# Side-chain substitutions in a minibinder for a streptococcal bacteriocin immunity protein

The site on this bacteriocin immunity protein from Streptococcus posed a problem of mixed chemistry. Aromatic and aliphatic side chains, spread over helices and loops, lay among serines, lysines and exposed backbone groups. A binder had to cover the nonpolar surface without leaving polar groups buried and unpaired.

Target sequence: MKEHDFILLLEKTMADDEVRKTPECLQMLSDSKKRINQGEPASFVAARLSKSISWYLVTHHYRAPKVIIDFSKSFLDAPAKYRGQISIAFWLSNLFHW

Starting 79-residue minibinder: SDELDDYGYVVLQFIEQNIDIAVEALKDSKDEGDKKKVLKLISVKKEMLKDLKKHTGFKEEIDELEGRLDKLEKRVKNR

Predicted complex (target, then binder):
């Protein structure tokens, strides 16, 4: 997925009424937008967000605003697509922070 | 099918991708200081898969990922 498309979908997802009523979900997306605005590549942000969304689902009985799931589906293969372009040190940093 | 199928699928795919990358990262890492971090990641992913197995029909896929995590754990502990 192109970086522009990820940003548009991220902003659309943040605007969803159900997301705005769900503070933890809104916070994950807001942090992601902040990182993009600070210059972090969208592929790195998507990878970090995938960890946050999967953890949220497991800890919340697999209940989340539907638009979160729809957004997630749009970048399911993003880490695999960019694997050769993303440094291993970056992935270690993103996978080891809990 | 059950209402959890889409949600469970997203979790499964994200866990698999995270495990695959951790395996590749460990091949290149020789830092003994990362051992505790990798063991923590393995522990967390095992708990997520255990919970996912209770709530989805992806049993074969989950068992396969648990096996990958077991192999990774043994490799880390034997380093």
């Amino acid at each position: 997925m192109k970086e522009h498309d990820f940003i548009l979908l991220l902003e659309k997802t943040m605007a969803d009424d159900e997301v705005r009523k769900t503070p933890e979900c809104l916070q994950m997306l807001s942090d992601s937008k902040k990182r993009i605005n600070q210059g972090e590549p969208a592929s790195f942000v998507a990878a970090r967000l995938s960890k946050s969304i999967s953890w949220y689902l497991v800890t919340h009985h697999y209940r989340a605003p539907k638009v979160i799931i729809d957004f997630s589906k749009s970048f399911l293969d993003a880490p695999a697509k960019y694997r050769g372009q993303i440094s291993i040190a970056f992935w270690l940093s993103n996978l080891f922070h809990w | 099918s059950d209402e959890l199928d889409d949600y469970g699928y997203v979790v499964l795919q994200f866990i698999e991708q995270n495990i695959d990358i951790a395996v590749e990262a460990l091949k290149d890492s020789k830092d003994e200081g990362d051992k505790k971090k990798v063991l923590k990641l393995i522990s967390v992913k095992k708990e997520m898969l255990k919970d996912l197995k209770k709530h989805t029909g992806f049993k074969e896929e989950i068992d396969e990922l648990e096996g990958r995590l077991d192999k990774l754990e043994k490799r880390v502990k034997n380093r």

All structures were computed, and the effect of each sequence change was judged from the predicted interface, not from experiment. In the starting model, the binder's first helix ran from target Tyr62 past Leu76 to Leu92, while its second ran back from target Phe96 past Trp55 to Tyr62. Each trial made paired substitutions in the binder and was compared with the current lead, initially the starting design.

## The Leu76 edge and the Phe96 patch

Trial 1 combined Gln17Asp with Leu41Met, and the modelled interaction weakened. Binder Gln17 had hydrogen-bonded to the backbone of target Leu76 and rested against Pro79, while binder Leu41 had touched target Leu95 and Phe96. Aspartate is shorter than glutamine and lacks its amide hydrogen-bond donor, but the variant could not be placed reliably, so its contacts were unknown.

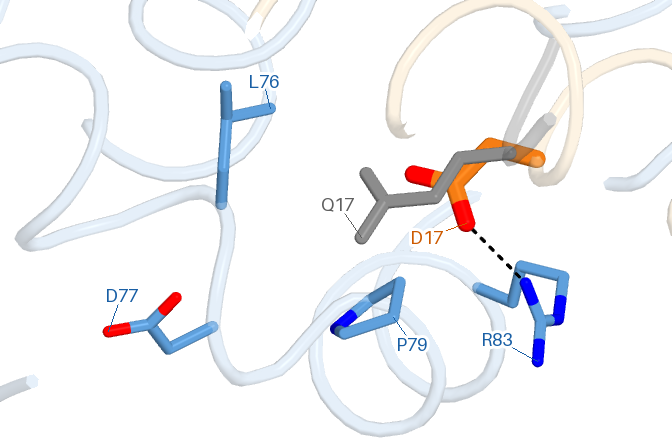
Gln17Asp near target Leu76, Pro79 and Arg83, with the old side chain grey, the new one orange and target residues blue, as in every close-up. Here and below, any dashes link polar atoms that lie close in one sampled model; the text counts only contacts that most of the models share.

In trial 2, Asp34Val and Leu41Met also gave a weaker modelled interaction. Binder Asp34 had made no consistent contact with the target, and methionine kept position 41 nonpolar. With the binding geometry again uncertain, neither substitution could be singled out.

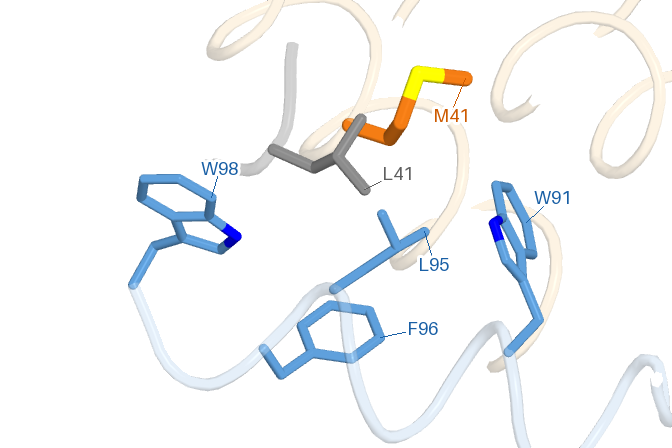
Leu41Met beside target Trp91, Leu95, Phe96 and Trp98.

Ile21Arg and Leu52Val, in trial 3, weakened the modelled interaction. Binder Ile21 had lain against target Trp91 and Leu95, a nonpolar setting where a charge might be costly. Binder Leu52 had met target Tyr62 through both packing and a backbone hydrogen bond. No dependable structure emerged to show what became of these contacts.

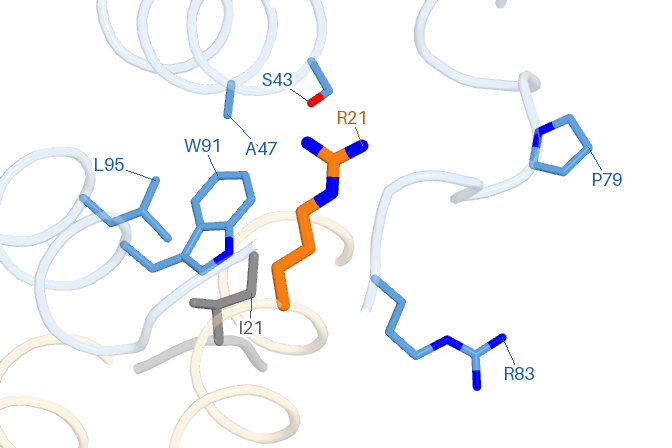
Ile21Arg with target Pro79, Arg83, Trp91 and Leu95.

## Around Tyr62

Trial 4 introduced Tyr7Trp and Asn18Phe, and the modelled interaction became weaker. Binder Tyr7 had nestled among target Leu57, Tyr62, Arg63 and Ile69, hydrogen-bonding to the Ala64 backbone. Binder Asn18 had only grazed target Ser50, Lys51 and Leu95. The larger rings may have crowded the interface, although the complex was too poorly defined to confirm this.

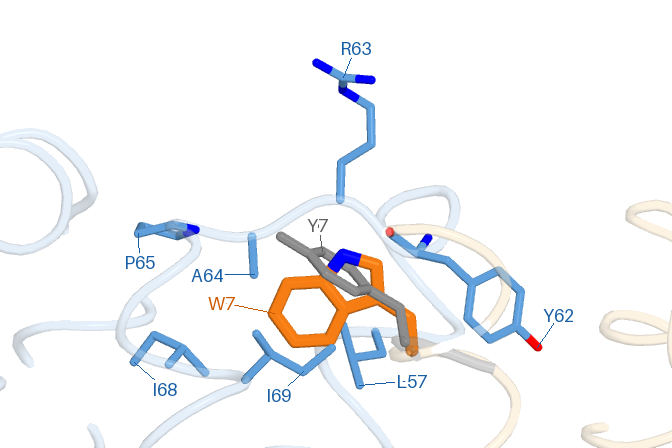
Tyr7Trp among target Leu57, Tyr62, Arg63, Ala64 and Ile69.

With Leu4Met and Leu52Trp in trial 5, the modelled interaction became much weaker. Both binder leucines had rested on target Tyr62, one from each helix. Tryptophan at position 52 may have been too bulky for this junction, but no reliable arrangement was found, and the methionine could also have contributed.

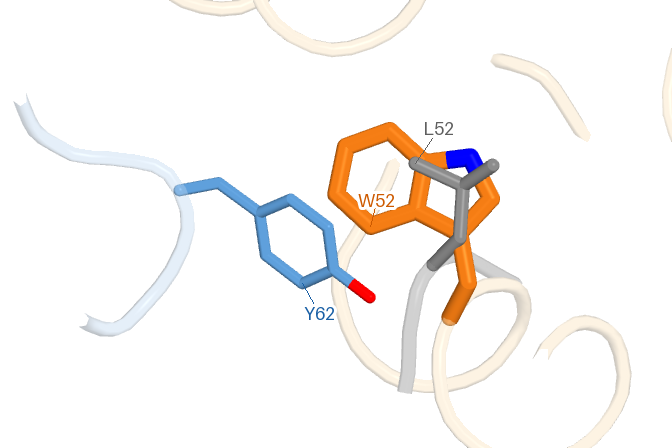
Leu52Trp next to target Tyr62.

## The Leu92 and Phe96 surface and neighbouring positions

Trial 6 paired Ala25Trp with Lys37Glu and weakened the modelled interaction. Binder Trp25 kept the alanine's contact with target Leu92 and extended to Ile88, whereas Glu37 lost the packing that lysine had made on target Phe96. Elsewhere, binder Tyr7 gained contact with target Ala64 and Ile21 with Pro79, but binder Gln17 lost its hydrogen bond and Met48 left target Trp55. The added packing apparently did not offset the losses.

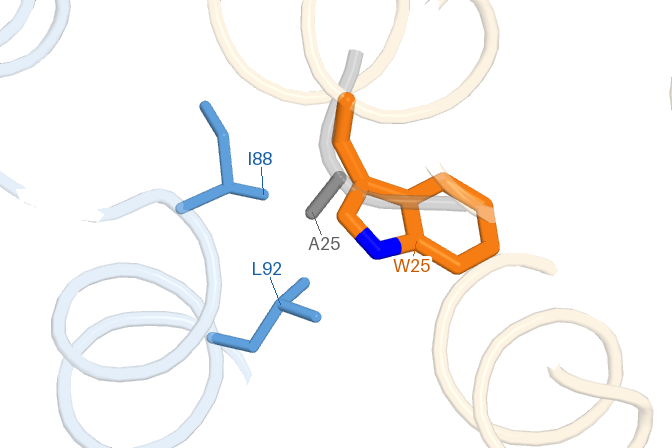
Ala25Trp beside target Ile88 and Leu92.

The modelled interaction also weakened with Leu41Arg and Asp51Val in trial 7. Arginine brought a charge to a position that had faced target Leu95 and Phe96. Valine could not reproduce the side-chain hydrogen bond from binder Asp51 to target Tyr62, though it might have retained the contact with Val58. Either cost was plausible, but the variant's placement was unresolved.

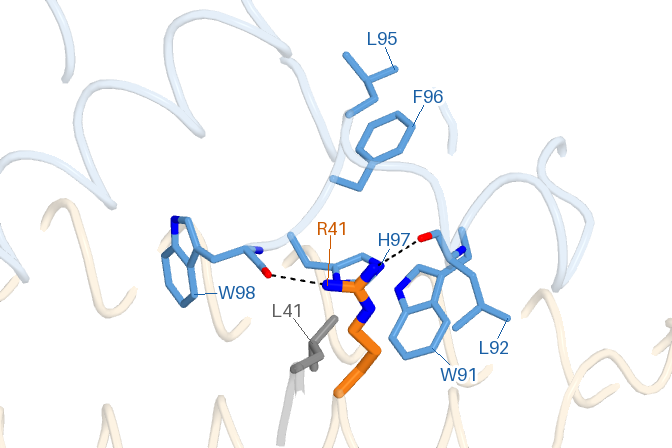
Leu41Arg near target Leu92, Leu95, Phe96 and Trp98.

Gly8Asn and Leu41Val, in trial 8, made the modelled interaction much weaker. Binder Gly8 had no regular target partner, so a side chain there might have disturbed the binder's own packing. Valine shortened the reach of position 41 towards target Leu95 and Phe96. Without a trustworthy complex, both explanations remained conjecture.

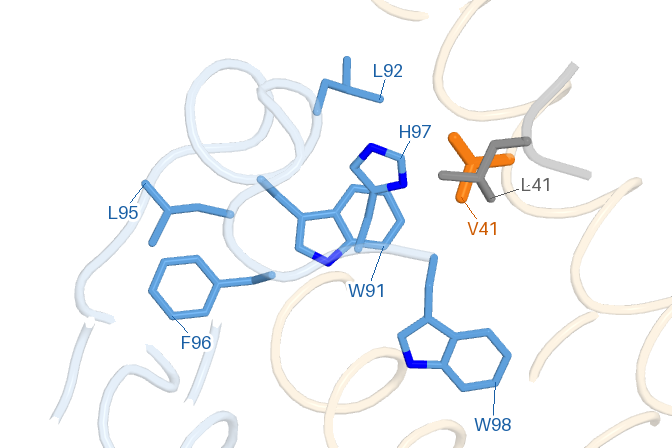
Leu41Val facing target Leu92, Leu95, Phe96 and Trp98.

In trial 9, Ala25Ile and Asp51Asn produced a weaker modelled interaction. Isoleucine added bulk where binder Ala25 had met target Leu92, and asparagine removed the charge from the binder's hydrogen-bond partner for target Tyr62. The new contacts could not be established, leaving the cause open.

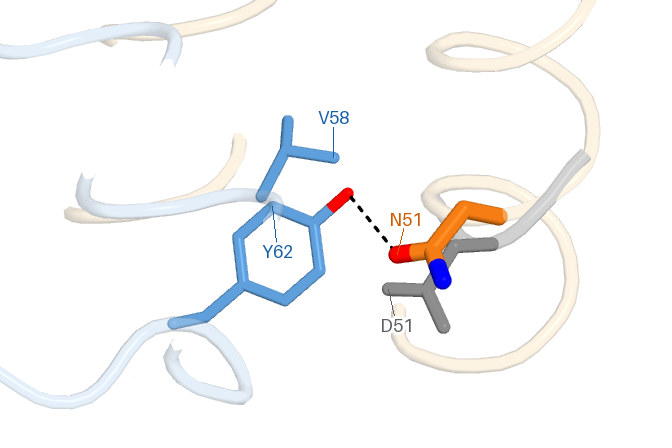
Asp51Asn with target Val58 and Tyr62.

## The Tyr62 loop and the helical face

Trial 10 combined Tyr7Asn with Asp51His and left the modelled interaction essentially unchanged. Binder Asn7 gave up the tyrosine's contacts with target Leu57, Arg63 and Ala64, but still touched Tyr62 and Ile69 and hydrogen-bonded to the Tyr62 backbone. Binder His51 kept the hydrogen bond to target Tyr62 and packed on that residue instead of Val58. Binder Ile21 gained contact with target Pro79, while some contacts with target Lys73 and Leu76 lapsed. Gains and losses seemed to balance, and the variant was not kept.

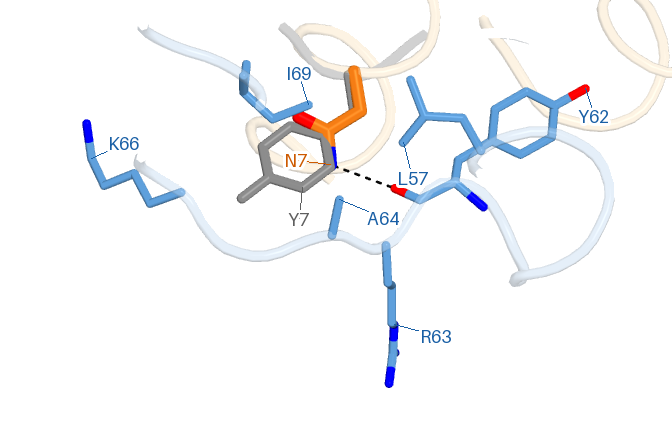
Tyr7Asn beside target Leu57, Tyr62, Ala64 and Ile69.

Tyr7Asn and Lys37Ala, in trial 11, strengthened the modelled interaction. Binder Asn7 again bonded to the backbone of target Tyr62, suggesting that a small amide suited this loop. Binder Ala37 only brushed target Leu92 and Phe96, where lysine had packed on Phe96, and binder Asp6 and Tyr9 lost packing on target Lys73 and Leu76, respectively. Removing a charge beside nonpolar surface may have helped, but neither substitution was tested alone. Both were carried forward into the current lead.

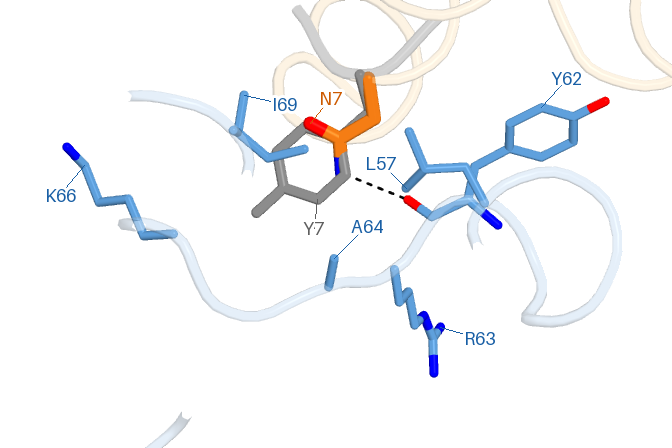
Tyr7Asn with target Tyr62, Arg63, Ala64 and Ile69.

Trial 12 made Asp34Val and Leu52Val, and the modelled interaction weakened. In the current lead, binder Asp34 had come to rest on target Leu92. Val34 lost that contact, as did binder Val38. Binder Val52 preserved both the packing and the backbone hydrogen bond with target Tyr62, so the visible losses lay near Leu92, although a poorer fit of valine at position 52 remained possible.

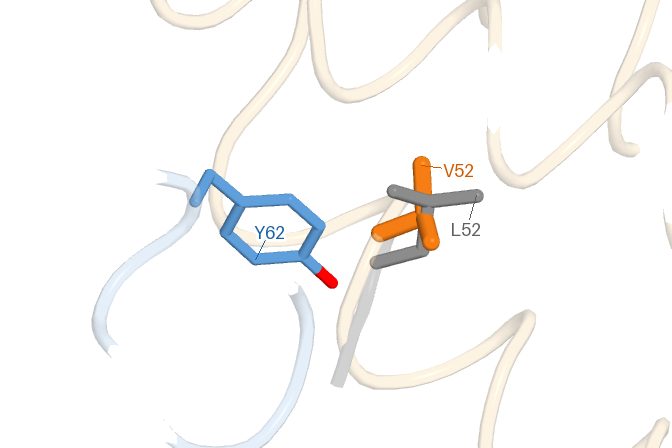
Leu52Val against target Tyr62.

A weaker modelled interaction followed Phe14Gln and Met48Tyr in trial 13. Binder Phe14 had sat among target Ser50, Ile53, Ser72, Phe75 and Leu76, whereas glutamine merely skimmed Ser50, Lys51 and Ser54. Binder Tyr48 retained target Trp55 and Val58 but lost Ser54. Several contacts with target Leu92 also disappeared, while binder Glu3 gained a salt bridge to target Arg63 and the first helix gained packing on Leu57. Vacating the phenylalanine's largely nonpolar pocket was a likely, though unisolated, cost.

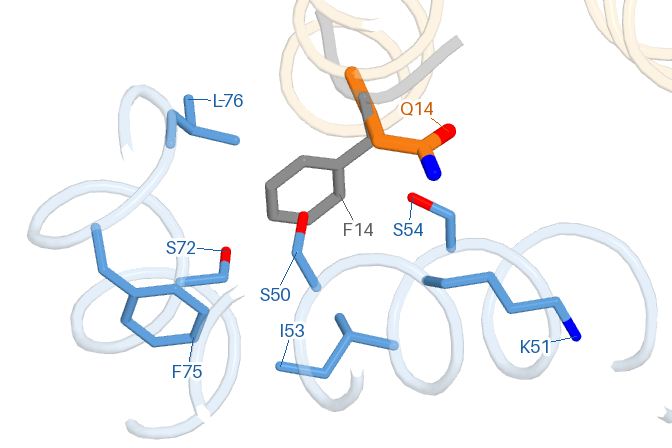
Phe14Gln among target Ser50, Ser54, Ser72, Phe75 and Leu76.

## The aromatic flanks of the site

In trial 14, Leu4Ile and Leu41Met made the modelled interaction stronger. Binder Ile4 lay on target Tyr62 as leucine had. Binder Leu41 no longer touched the target consistently in the current lead, and methionine reached Phe96, whose ring could suit a flexible, sulfur-containing chain. Binder Glu24 also gained target Ile88, although contacts with target Ile53 and Arg83 and one with Tyr62 were lost. Since Leu41Met had appeared in weaker variants in trials 1 and 2, its effect may have depended on context. Both substitutions joined the current lead.

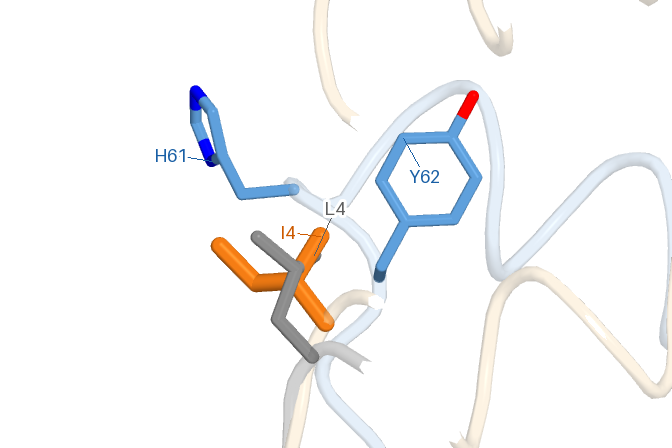
Leu4Ile beside target His61 and Tyr62.

Trial 15 paired Asp34Val with Val44Glu, and the modelled interaction strengthened. Binder Val34 touched target Ala89, where aspartate had touched Leu92. Binder Glu44 exchanged the valine's contact with target Trp98 for a salt bridge to Lys51 and packing on Phe96. Binder Lys40 and Lys45 also settled against target Phe96, and Glu47 against Trp55, while Ala25 left Leu92. The charge pair was a plausible source of the gain, but Val34 could have shared in it. Both substitutions were retained in the current lead.

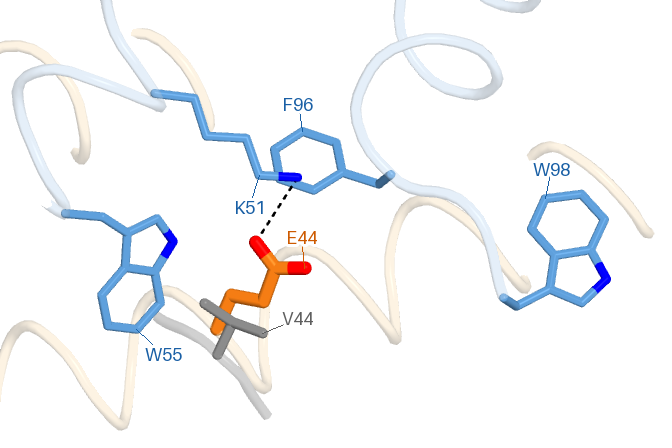
Val44Glu with target Lys51, Trp55, Phe96 and Trp98.

Gln13Leu and Gln17Asp, in trial 16, left the modelled interaction about the same. Binder Leu13 packed on target Leu76 as glutamine had. Binder Asp17 traded the hydrogen bond to the Leu76 backbone for a salt bridge with target Arg83, and binder Asn18 and Ala37 gained contact with target Phe96. One polar contact may simply have compensated for the other, and the current lead stood.

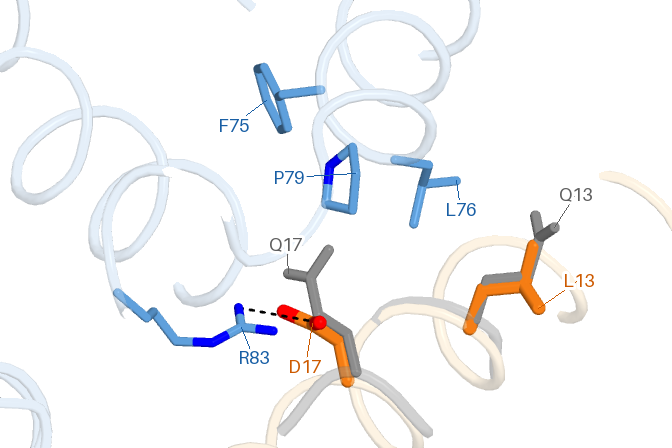
Gln13Leu and Gln17Asp near target Phe75, Leu76, Pro79 and Arg83.

With Ile4Trp and Ser29Gln in trial 17, the modelled interaction grew weaker. Binder Trp4 still lay against target Tyr62, and position 29, in a binder loop, made no consistent target contact before or after. The contacts did not explain the decline.

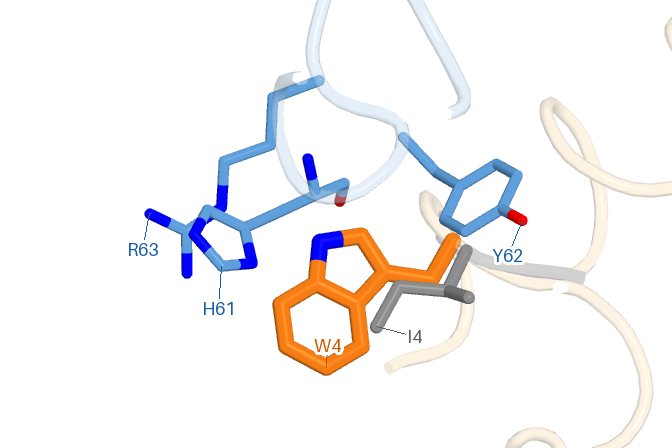
Ile4Trp beside target His61, Tyr62 and Arg63.

## The interface as a whole

The best design came from trial 15 and carried Leu4Ile, Tyr7Asn, Asp34Val, Lys37Ala, Leu41Met and Val44Glu. Its interface was confidently predicted, and its modelled interaction was much stronger than that of the starting design.

Final sequence: SDEIDDNGYVVLQFIEQNIDIAVEALKDSKDEGVKKAVLKMISEKKEMLKDLKKHTGFKEEIDELEGRLDKLEKRVKNR

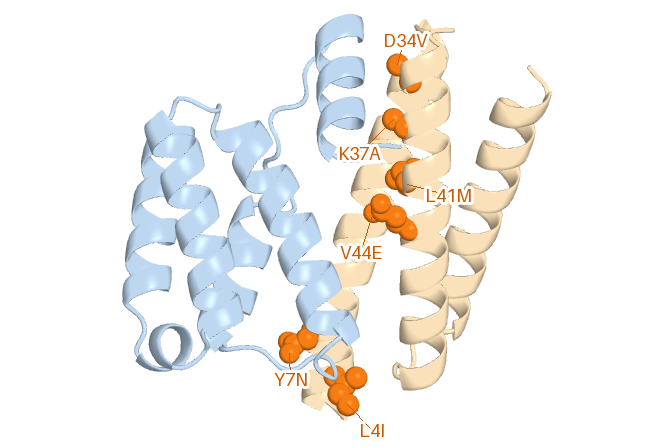
The final complex, with the target pale blue, the binder pale orange and side chains that differ from the start as orange spheres.

Because substitutions came in pairs, preferences at individual positions remained inferences. Around target Tyr62, the predictions favoured medium-sized aliphatic residues at binder positions 4 and 52, a small amide at 7 to bond with the loop backbone, and a hydrogen-bonding side chain such as aspartate at 51. In the centre, they favoured keeping binder Phe14 against target Phe75 and Leu76, with Val11 and Met48 covering Ser54 and its neighbours. Binder position 17 accommodated either glutamine directed at the target backbone or aspartate paired with Arg83.

On the opposite flank, the predictions favoured nonpolar binder residues: Ile21 against target Trp91 and Leu92, Val34 against Ala89, a small Ala37 beside Leu92 and Trp98, and Met41 on Phe96. Binder Glu44 supplied a complementary charge for target Lys51. The changes to avoid, all seen in variants with weaker modelled interactions, were tryptophan at binder positions 4, 7, 25 or 52, arginine at 21 or 41, valine at 41 or 52, and a polar replacement for Phe14.